Interviewer: The target is a helix-turn-helix DNA binding domain protein from Actinomycetes.

Target sequence: MSEEFTTAVVERCRWARAHNQGHPLPSWSTAEQVAVALVLRDTDHLAAMGYTVEQAADRVCAETQLSAFGLTGWLNDTRAAVRDGEPG

Starting minibinder: SQEELKEKLVVLQKQFAAALEKYVAKQKAGAPQEEINSLADEANRYGKAVIKVGFVTEESPEIEKQMAKVKKVLKQIN

Structure prediction before any mutation:
Amino acid sequence: MSEEFTTAVVERCRWARAHNQGHPLPSWSTAEQVAVALVLRDTDHLAAMGYTVEQAADRVCAETQLSAFGLTGWLNDTRAAVRDGEPG
Amino acid sequence: SQEELKEKLVVLQKQFAAALEKYVAKQKAGAPQEEINSLADEANRYGKAVIKVGFVTEESPEIEKQMAKVKKVLKQIN
């Protein structure tokens, strides 16, 4: 399963929100940047990478071996985890 | 408008859940693999539409409620 990738994405999302105004770092892997931008709805970052939302979704599906079925649930769960982990 | 986007997303979430339920029912019934593949493709198209519209739509309690229903159906897919 992709538990390690998911954990990394949640941690990076929290870091980006706390320290980088919700934007992923260019030094992270392509998969991590795309996943973080999808989760945080970072339109500008995806556009700068040349990704549409659909291309980003496909990239994360390839990385996690999730179907499009699973990706929708994954995004919802991941966003919830990022929100729940934020100190007020 | 965000109100229109929220309404559209809820409709797509309902369509996604319905497509997933059809897929699960046919899979359990032992339908031909070609039919199962076609239903999976349909469900994937709705799933992608939910992701695309959801990317630009603000959160709302109704959207989260419908997503919870979608997730219940997703649990039925091994």

Designer: All structures and outcomes here are computed predictions, with nothing measured in a lab.

Interviewer: What does N44V/F55E/L74M do to the binder?

Designer: It is predicted to destabilize the complex severely, so the start remains the working design. Binder Asn44 and Leu74 originally touch target Phe69, while Phe55 lies against target Leu38, Arg41, Thr43, Leu46 and Val53. The variant cannot be placed reliably. A charge in that largely nonpolar patch may be costly, but no mutation is isolated.

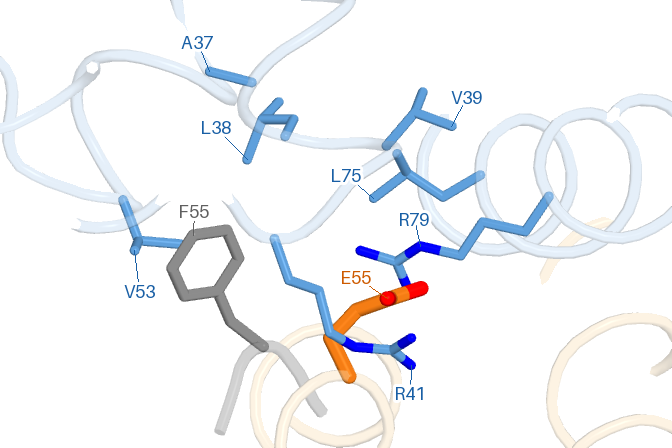
F55E, overlaid on the earlier pose near target Leu38, Arg41 and Val53, with the old side chain gray, the new one orange and target residues blue. These views use one predicted model apiece and draw its polar contacts as dashes; the text counts only contacts that most of the models share.

Interviewer: What about I51L, in helix 2?

Designer: It is expected to hurt. Ile51 fits against target Leu71, Thr72 and Leu75, and with leucine the docking becomes uncertain. The two are equal in size, so shape probably matters.

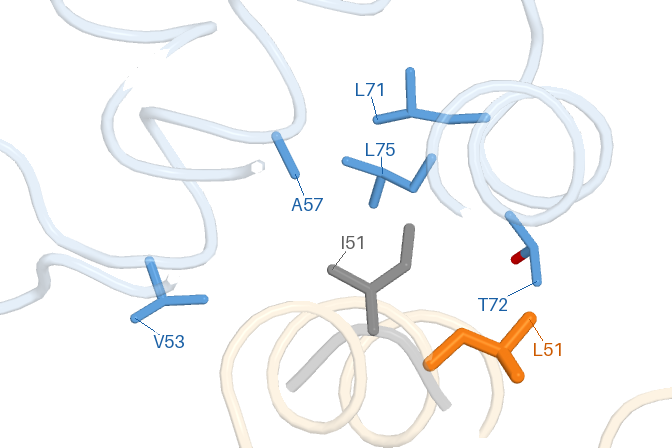
I51L beside target Leu71, Thr72 and Leu75.

Interviewer: And G54D, further along that helix?

Designer: This is predicted to boost binding and joins the working design. Aspartate keeps the backbone hydrogen bond to target Arg41 and adds salt bridges to Arg41 and Arg79. Binder Asn44 also gains a hydrogen bond to the backbone of target Phe69, so the benefit may not come from charge alone.

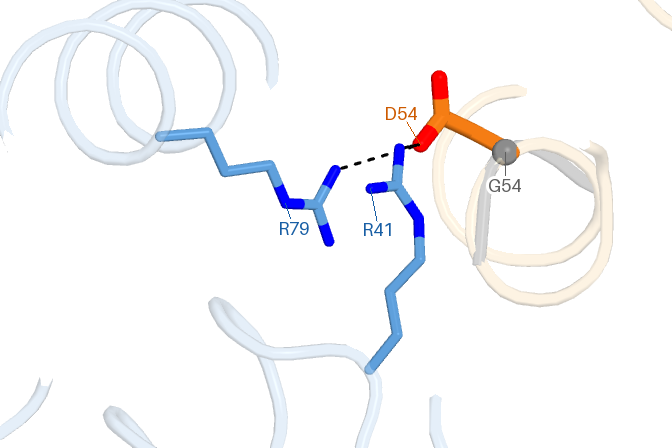
G54D with target Arg41 and Arg79.

Interviewer: How does N44W/F55Q/T57W fare?

Designer: The predicted effect is strongly negative. No dependable pose emerges. Tryptophan may crowd Asn44's place beside target Ala68 and Phe69, and glutamine removes Phe55's ring, while loop residue Thr57 only grazes target Arg41 to begin with. The blame cannot be divided.

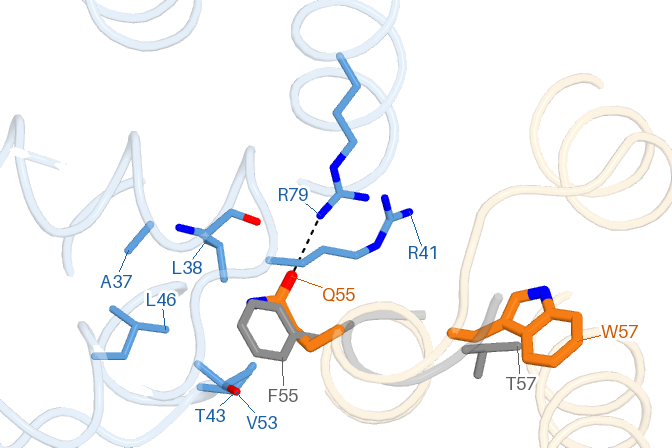
F55Q and T57W near target Leu38, Arg41 and Val53.

Interviewer: What happens with D54A?

Designer: The variant is predicted to bind more weakly. Alanine loses the links to target Arg41 and Arg79, including the backbone hydrogen bond that even glycine makes, and the binder sits differently. Asp54 stays.

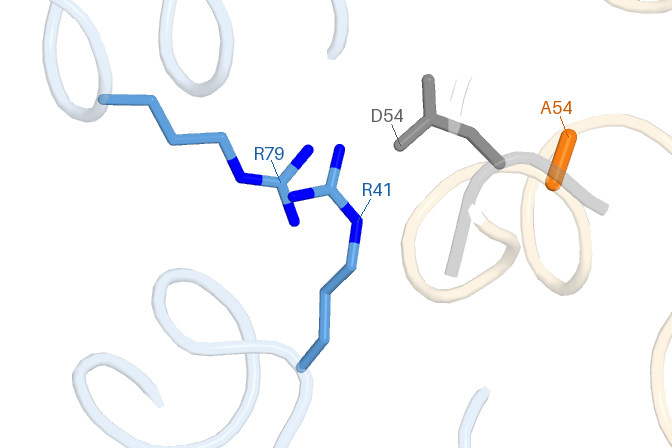
D54A with target Arg41 and Arg79.

Interviewer: And Y23L, in helix 1?

Designer: It is predicted to stabilize the complex greatly and is carried forward. Both side chains contact target Phe69, but binder Ile51 now also reaches target Ala57. The smaller leucine may let the helices settle more snugly.

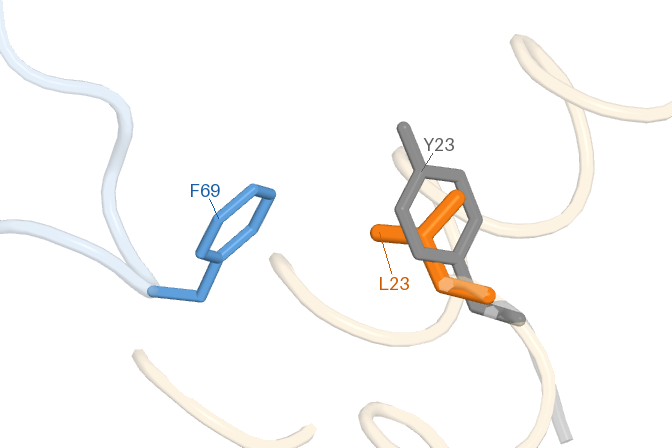
Y23L beside target Phe69.

Interviewer: What does G47A do in helix 2?

Designer: Predicted binding is essentially unchanged, so it is not adopted. Glycine skims target Phe69 and Thr72, whereas alanine's methyl rests on Ala68 and Phe69. That extra contact brings no evident gain.

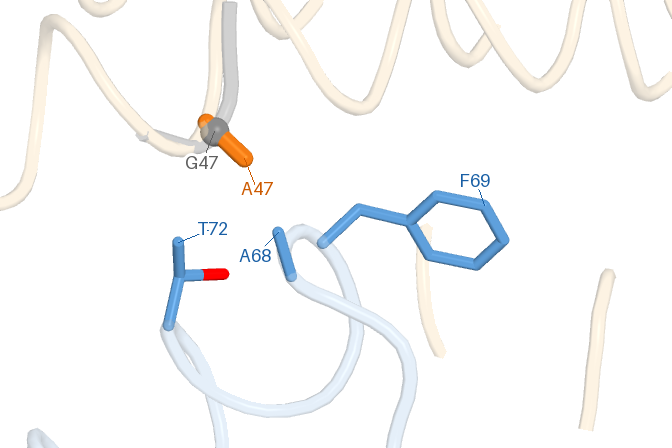
G47A with target Ala68, Phe69 and Thr72.

Interviewer: And the combination F16L/G47A/I77V?

Designer: It is expected to help, and all three enter the working design. In helix 1, Leu16 keeps target Thr72 but gives up Phe69. Ala47 again meets target Ala68 and Phe69, and loop residue Val77 touches Phe69 as isoleucine does. Redistributing bulk around that ring may improve the fit, though no single mutation can be credited.

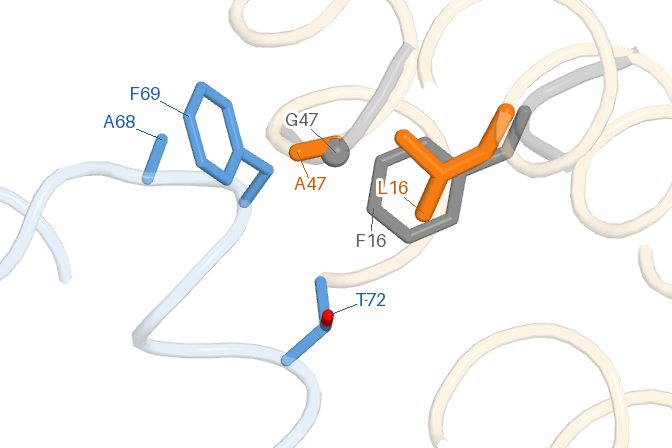
F16L and G47A near target Ala68, Phe69 and Thr72.

Interviewer: What if D54G restores the glycine?

Designer: The predicted effect is neutral, and Asp54 is retained. Both salt bridges go, but the backbone hydrogen bond to target Arg41 survives. In this background, the bridges appear dispensable.

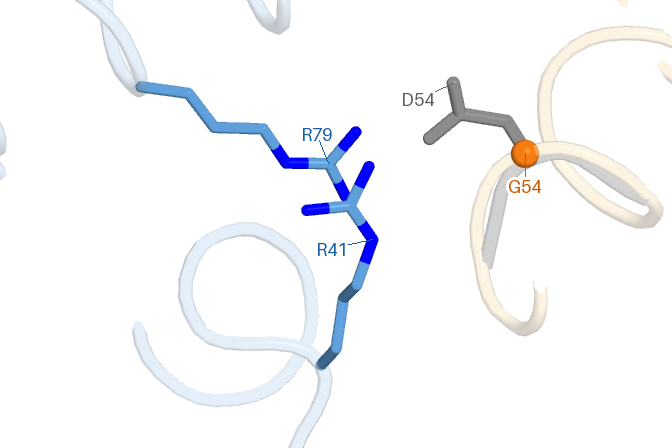
D54G with target Arg41 and Arg79.

Interviewer: How about I51Y?

Designer: That is predicted to diminish binding. Tyrosine keeps target Ala57 and Leu71 and reaches Val53, but loses Thr72 and Leu75. Binder Lys48 also loses its salt bridge to target Asp58. As with leucine, the shape seems a poorer match than isoleucine's.

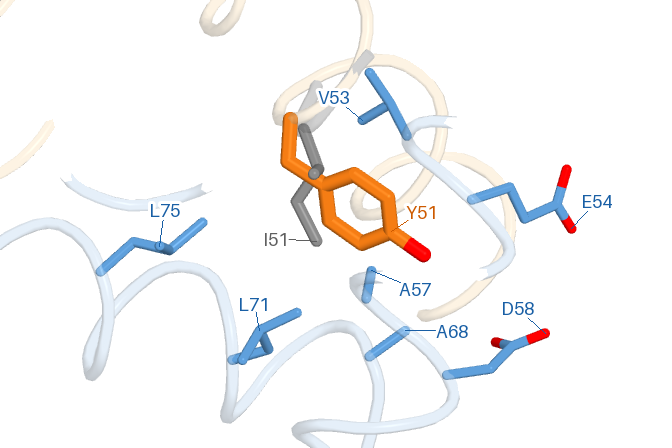
I51Y among target Val53, Ala57, Asp58, Leu71 and Leu75.

Interviewer: And its neighbor, K52L?

Designer: No real change is expected, so lysine stays. Leucine preserves contact with target Val53 and trades a salt bridge with target Glu54 for simple packing, suggesting that this charge pair matters little.

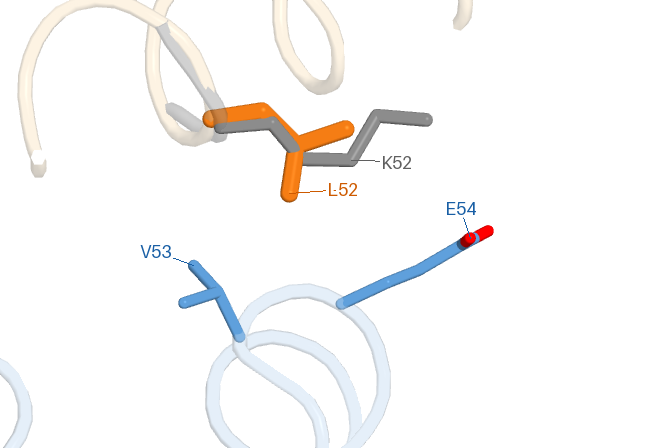
K52L beside target Val53 and Glu54.

Interviewer: What comes of A47G/D54G/E59P?

Designer: It is predicted to bind about as well, leaving the working design as it is. Gly47 only brushes the target, Gly54 keeps just its backbone bond, and proline removes loop residue Glu59's salt bridges to target Arg41 and Arg83. The contacts do not explain why these losses cost so little.

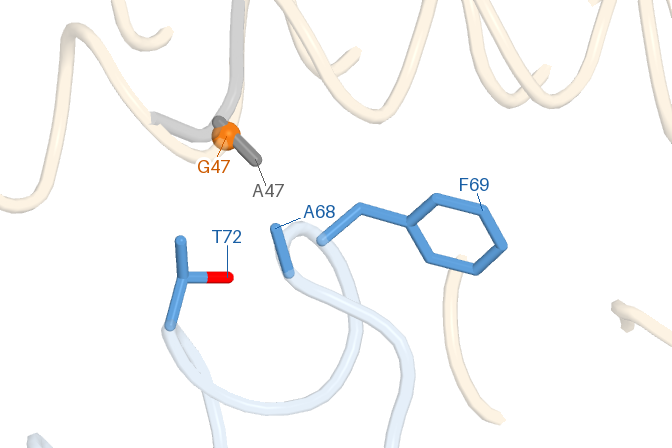
A47G with target Ala68, Phe69 and Thr72.

Interviewer: What about L16K/L23K/F55Y?

Designer: It is expected to hurt badly. Lys16 touches target Phe69 and hydrogen-bonds to Thr72, but Lys23 loses Phe69, and binder Asn44 stops packing against target Ala68 and Phe69. Tyr55 adds hydrogen bonds to target Arg79 and the Leu38 backbone while losing Leu46. Charges around the target's nonpolar ring are a plausible cause, though tyrosine may contribute.

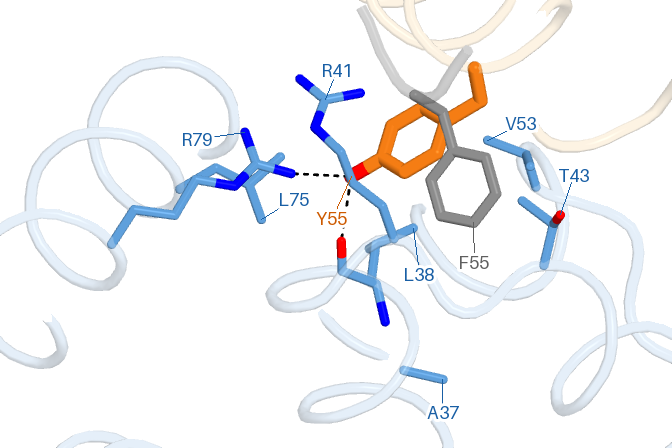
F55Y near target Leu38, Arg41, Thr43, Val53 and Arg79.

Interviewer: And A40E, in helix 2?

Designer: The prediction hardly moves, and alanine stays. It lies at the fringe of target Phe69, which the longer glutamate reaches. Perhaps the charge can remain in water at this edge.

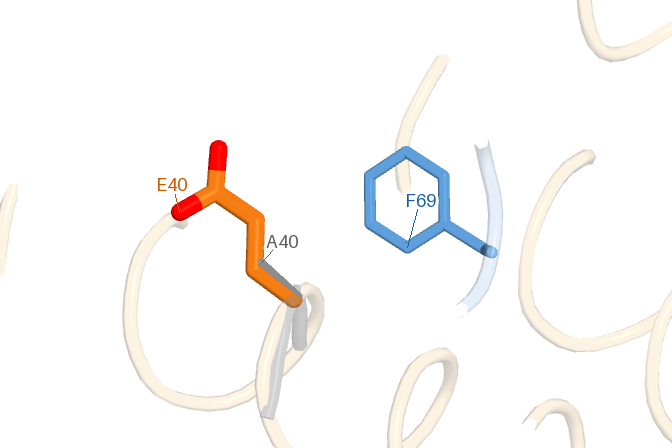
A40E beside target Phe69.

Interviewer: What does Q13L do in helix 1?

Designer: It is expected to make little difference and is left out. Neither residue holds a lasting contact with the target. Elsewhere, binder Lys48 and Met67 stop packing against target Glu54 and Thr72, respectively, without apparent cost.

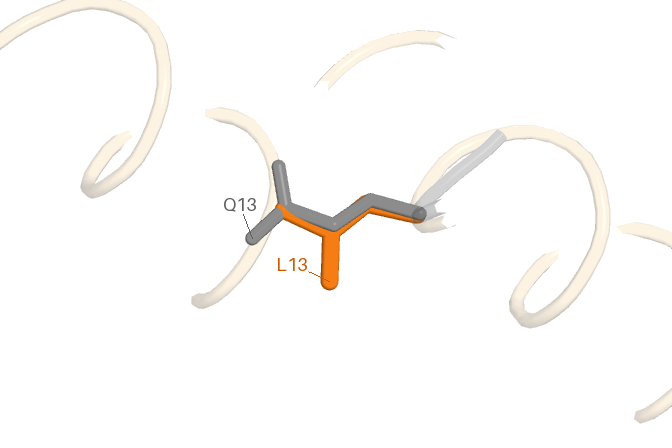
Q13L, with no target residue close enough to draw.

Interviewer: How does I36L/K52E/D54G compare?

Designer: Predicted binding stays about level, so none is kept. Position 36, in helix 2, makes no steady contact either way. Glu52 still touches target Val53 despite the like charge of target Glu54 nearby, and Gly54 retains only the backbone bond to target Arg41. Again these charges seem secondary.

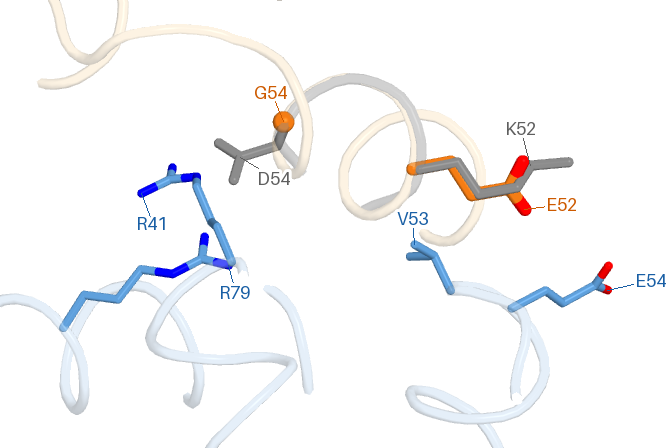
K52E and D54G with target Arg41, Val53, Glu54 and Arg79.

Interviewer: And F55H?

Designer: The complex is predicted to be about as stable, and Phe55 remains. Histidine keeps target Leu38, Arg41 and Val53, loses Leu46 and hydrogen-bonds to Thr43. Another flat ring can apparently do the job.

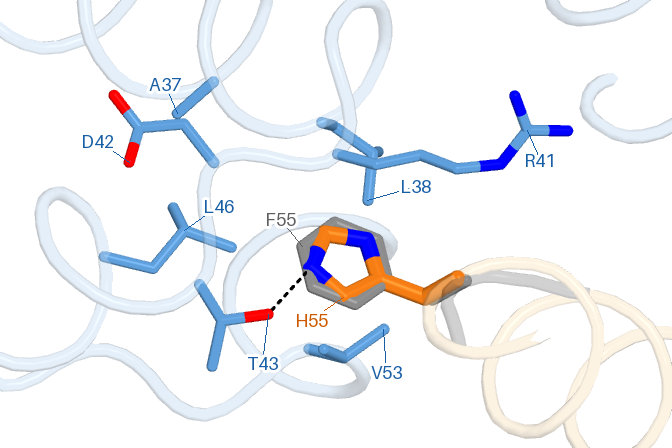
F55H among target Leu38, Arg41, Thr43, Leu46 and Val53.

Interviewer: What about N44L/K71N/L74M?

Designer: This variant is predicted to bind far more weakly. Leu44 cannot make asparagine's hydrogen bonds to the backbone of target Ala68 and Phe69. In helix 3, Asn71 loses target Asn76 and swaps the Asp77 salt bridge for a hydrogen bond, while Met74 still touches target Phe69. Binder Leu16, Leu23 and Ala47 also lose contacts, and gains elsewhere, including a bridge from binder Glu64 to target Arg83, do not compensate. The lost polar anchors may be responsible, but their effects are not separated.

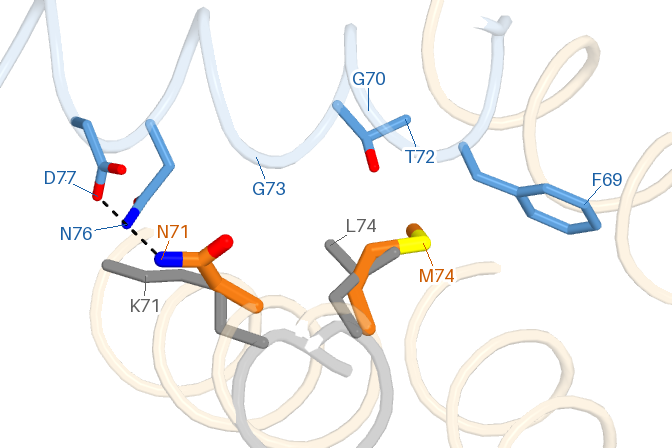
K71N and L74M near target Phe69, Gly73, Asn76 and Asp77.

Interviewer: Which design ranks best overall?

Designer: The one carrying F16L/Y23L/G47A/G54D/I77V. It is predicted to bind far more tightly than the start, with a confidently modelled interface.

Its sequence: SQEELKEKLVVLQKQLAAALEKLVAKQKAGAPQEEINSLADEANRYAKAVIKVDFVTEESPEIEKQMAKVKKVLKQVN

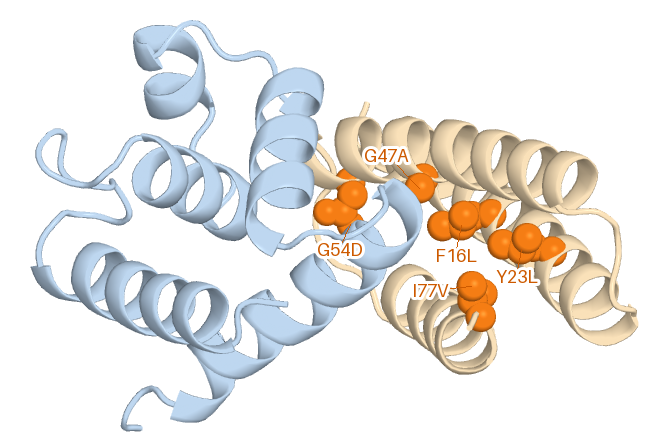
The whole final complex, with the target pale blue, the binder pale orange and side chains that differ from the start as orange spheres.

Interviewer: What does this target want from a binder?

Designer: The predictions favor a nonpolar cradle for target Phe69, formed by binder Leu20, Leu23, Ala43, Ala47, Leu74 and Val77, with Leu16 against nearby target Thr72. Leucine over tyrosine at 23 is the clearest single gain. Along helix 2, they favor isoleucine at 51 and a ring at 55, either phenylalanine or histidine. Position 54 suits aspartate or, in the improved background, glycine, both of which keep the backbone bond to target Arg41. Binder Asn44 and Lys71 supply polar contacts that look worth preserving, although they change only in combinations. The salt bridges from binder positions 52, 54 and 59 appear optional in the best design.

The predictions disfavor leucine or tyrosine at 51 and alanine at 54. With less certainty about individual causes, they also argue against lysines at 16 and 23, hydrophobic replacements at 44, and glutamate or glutamine at 55.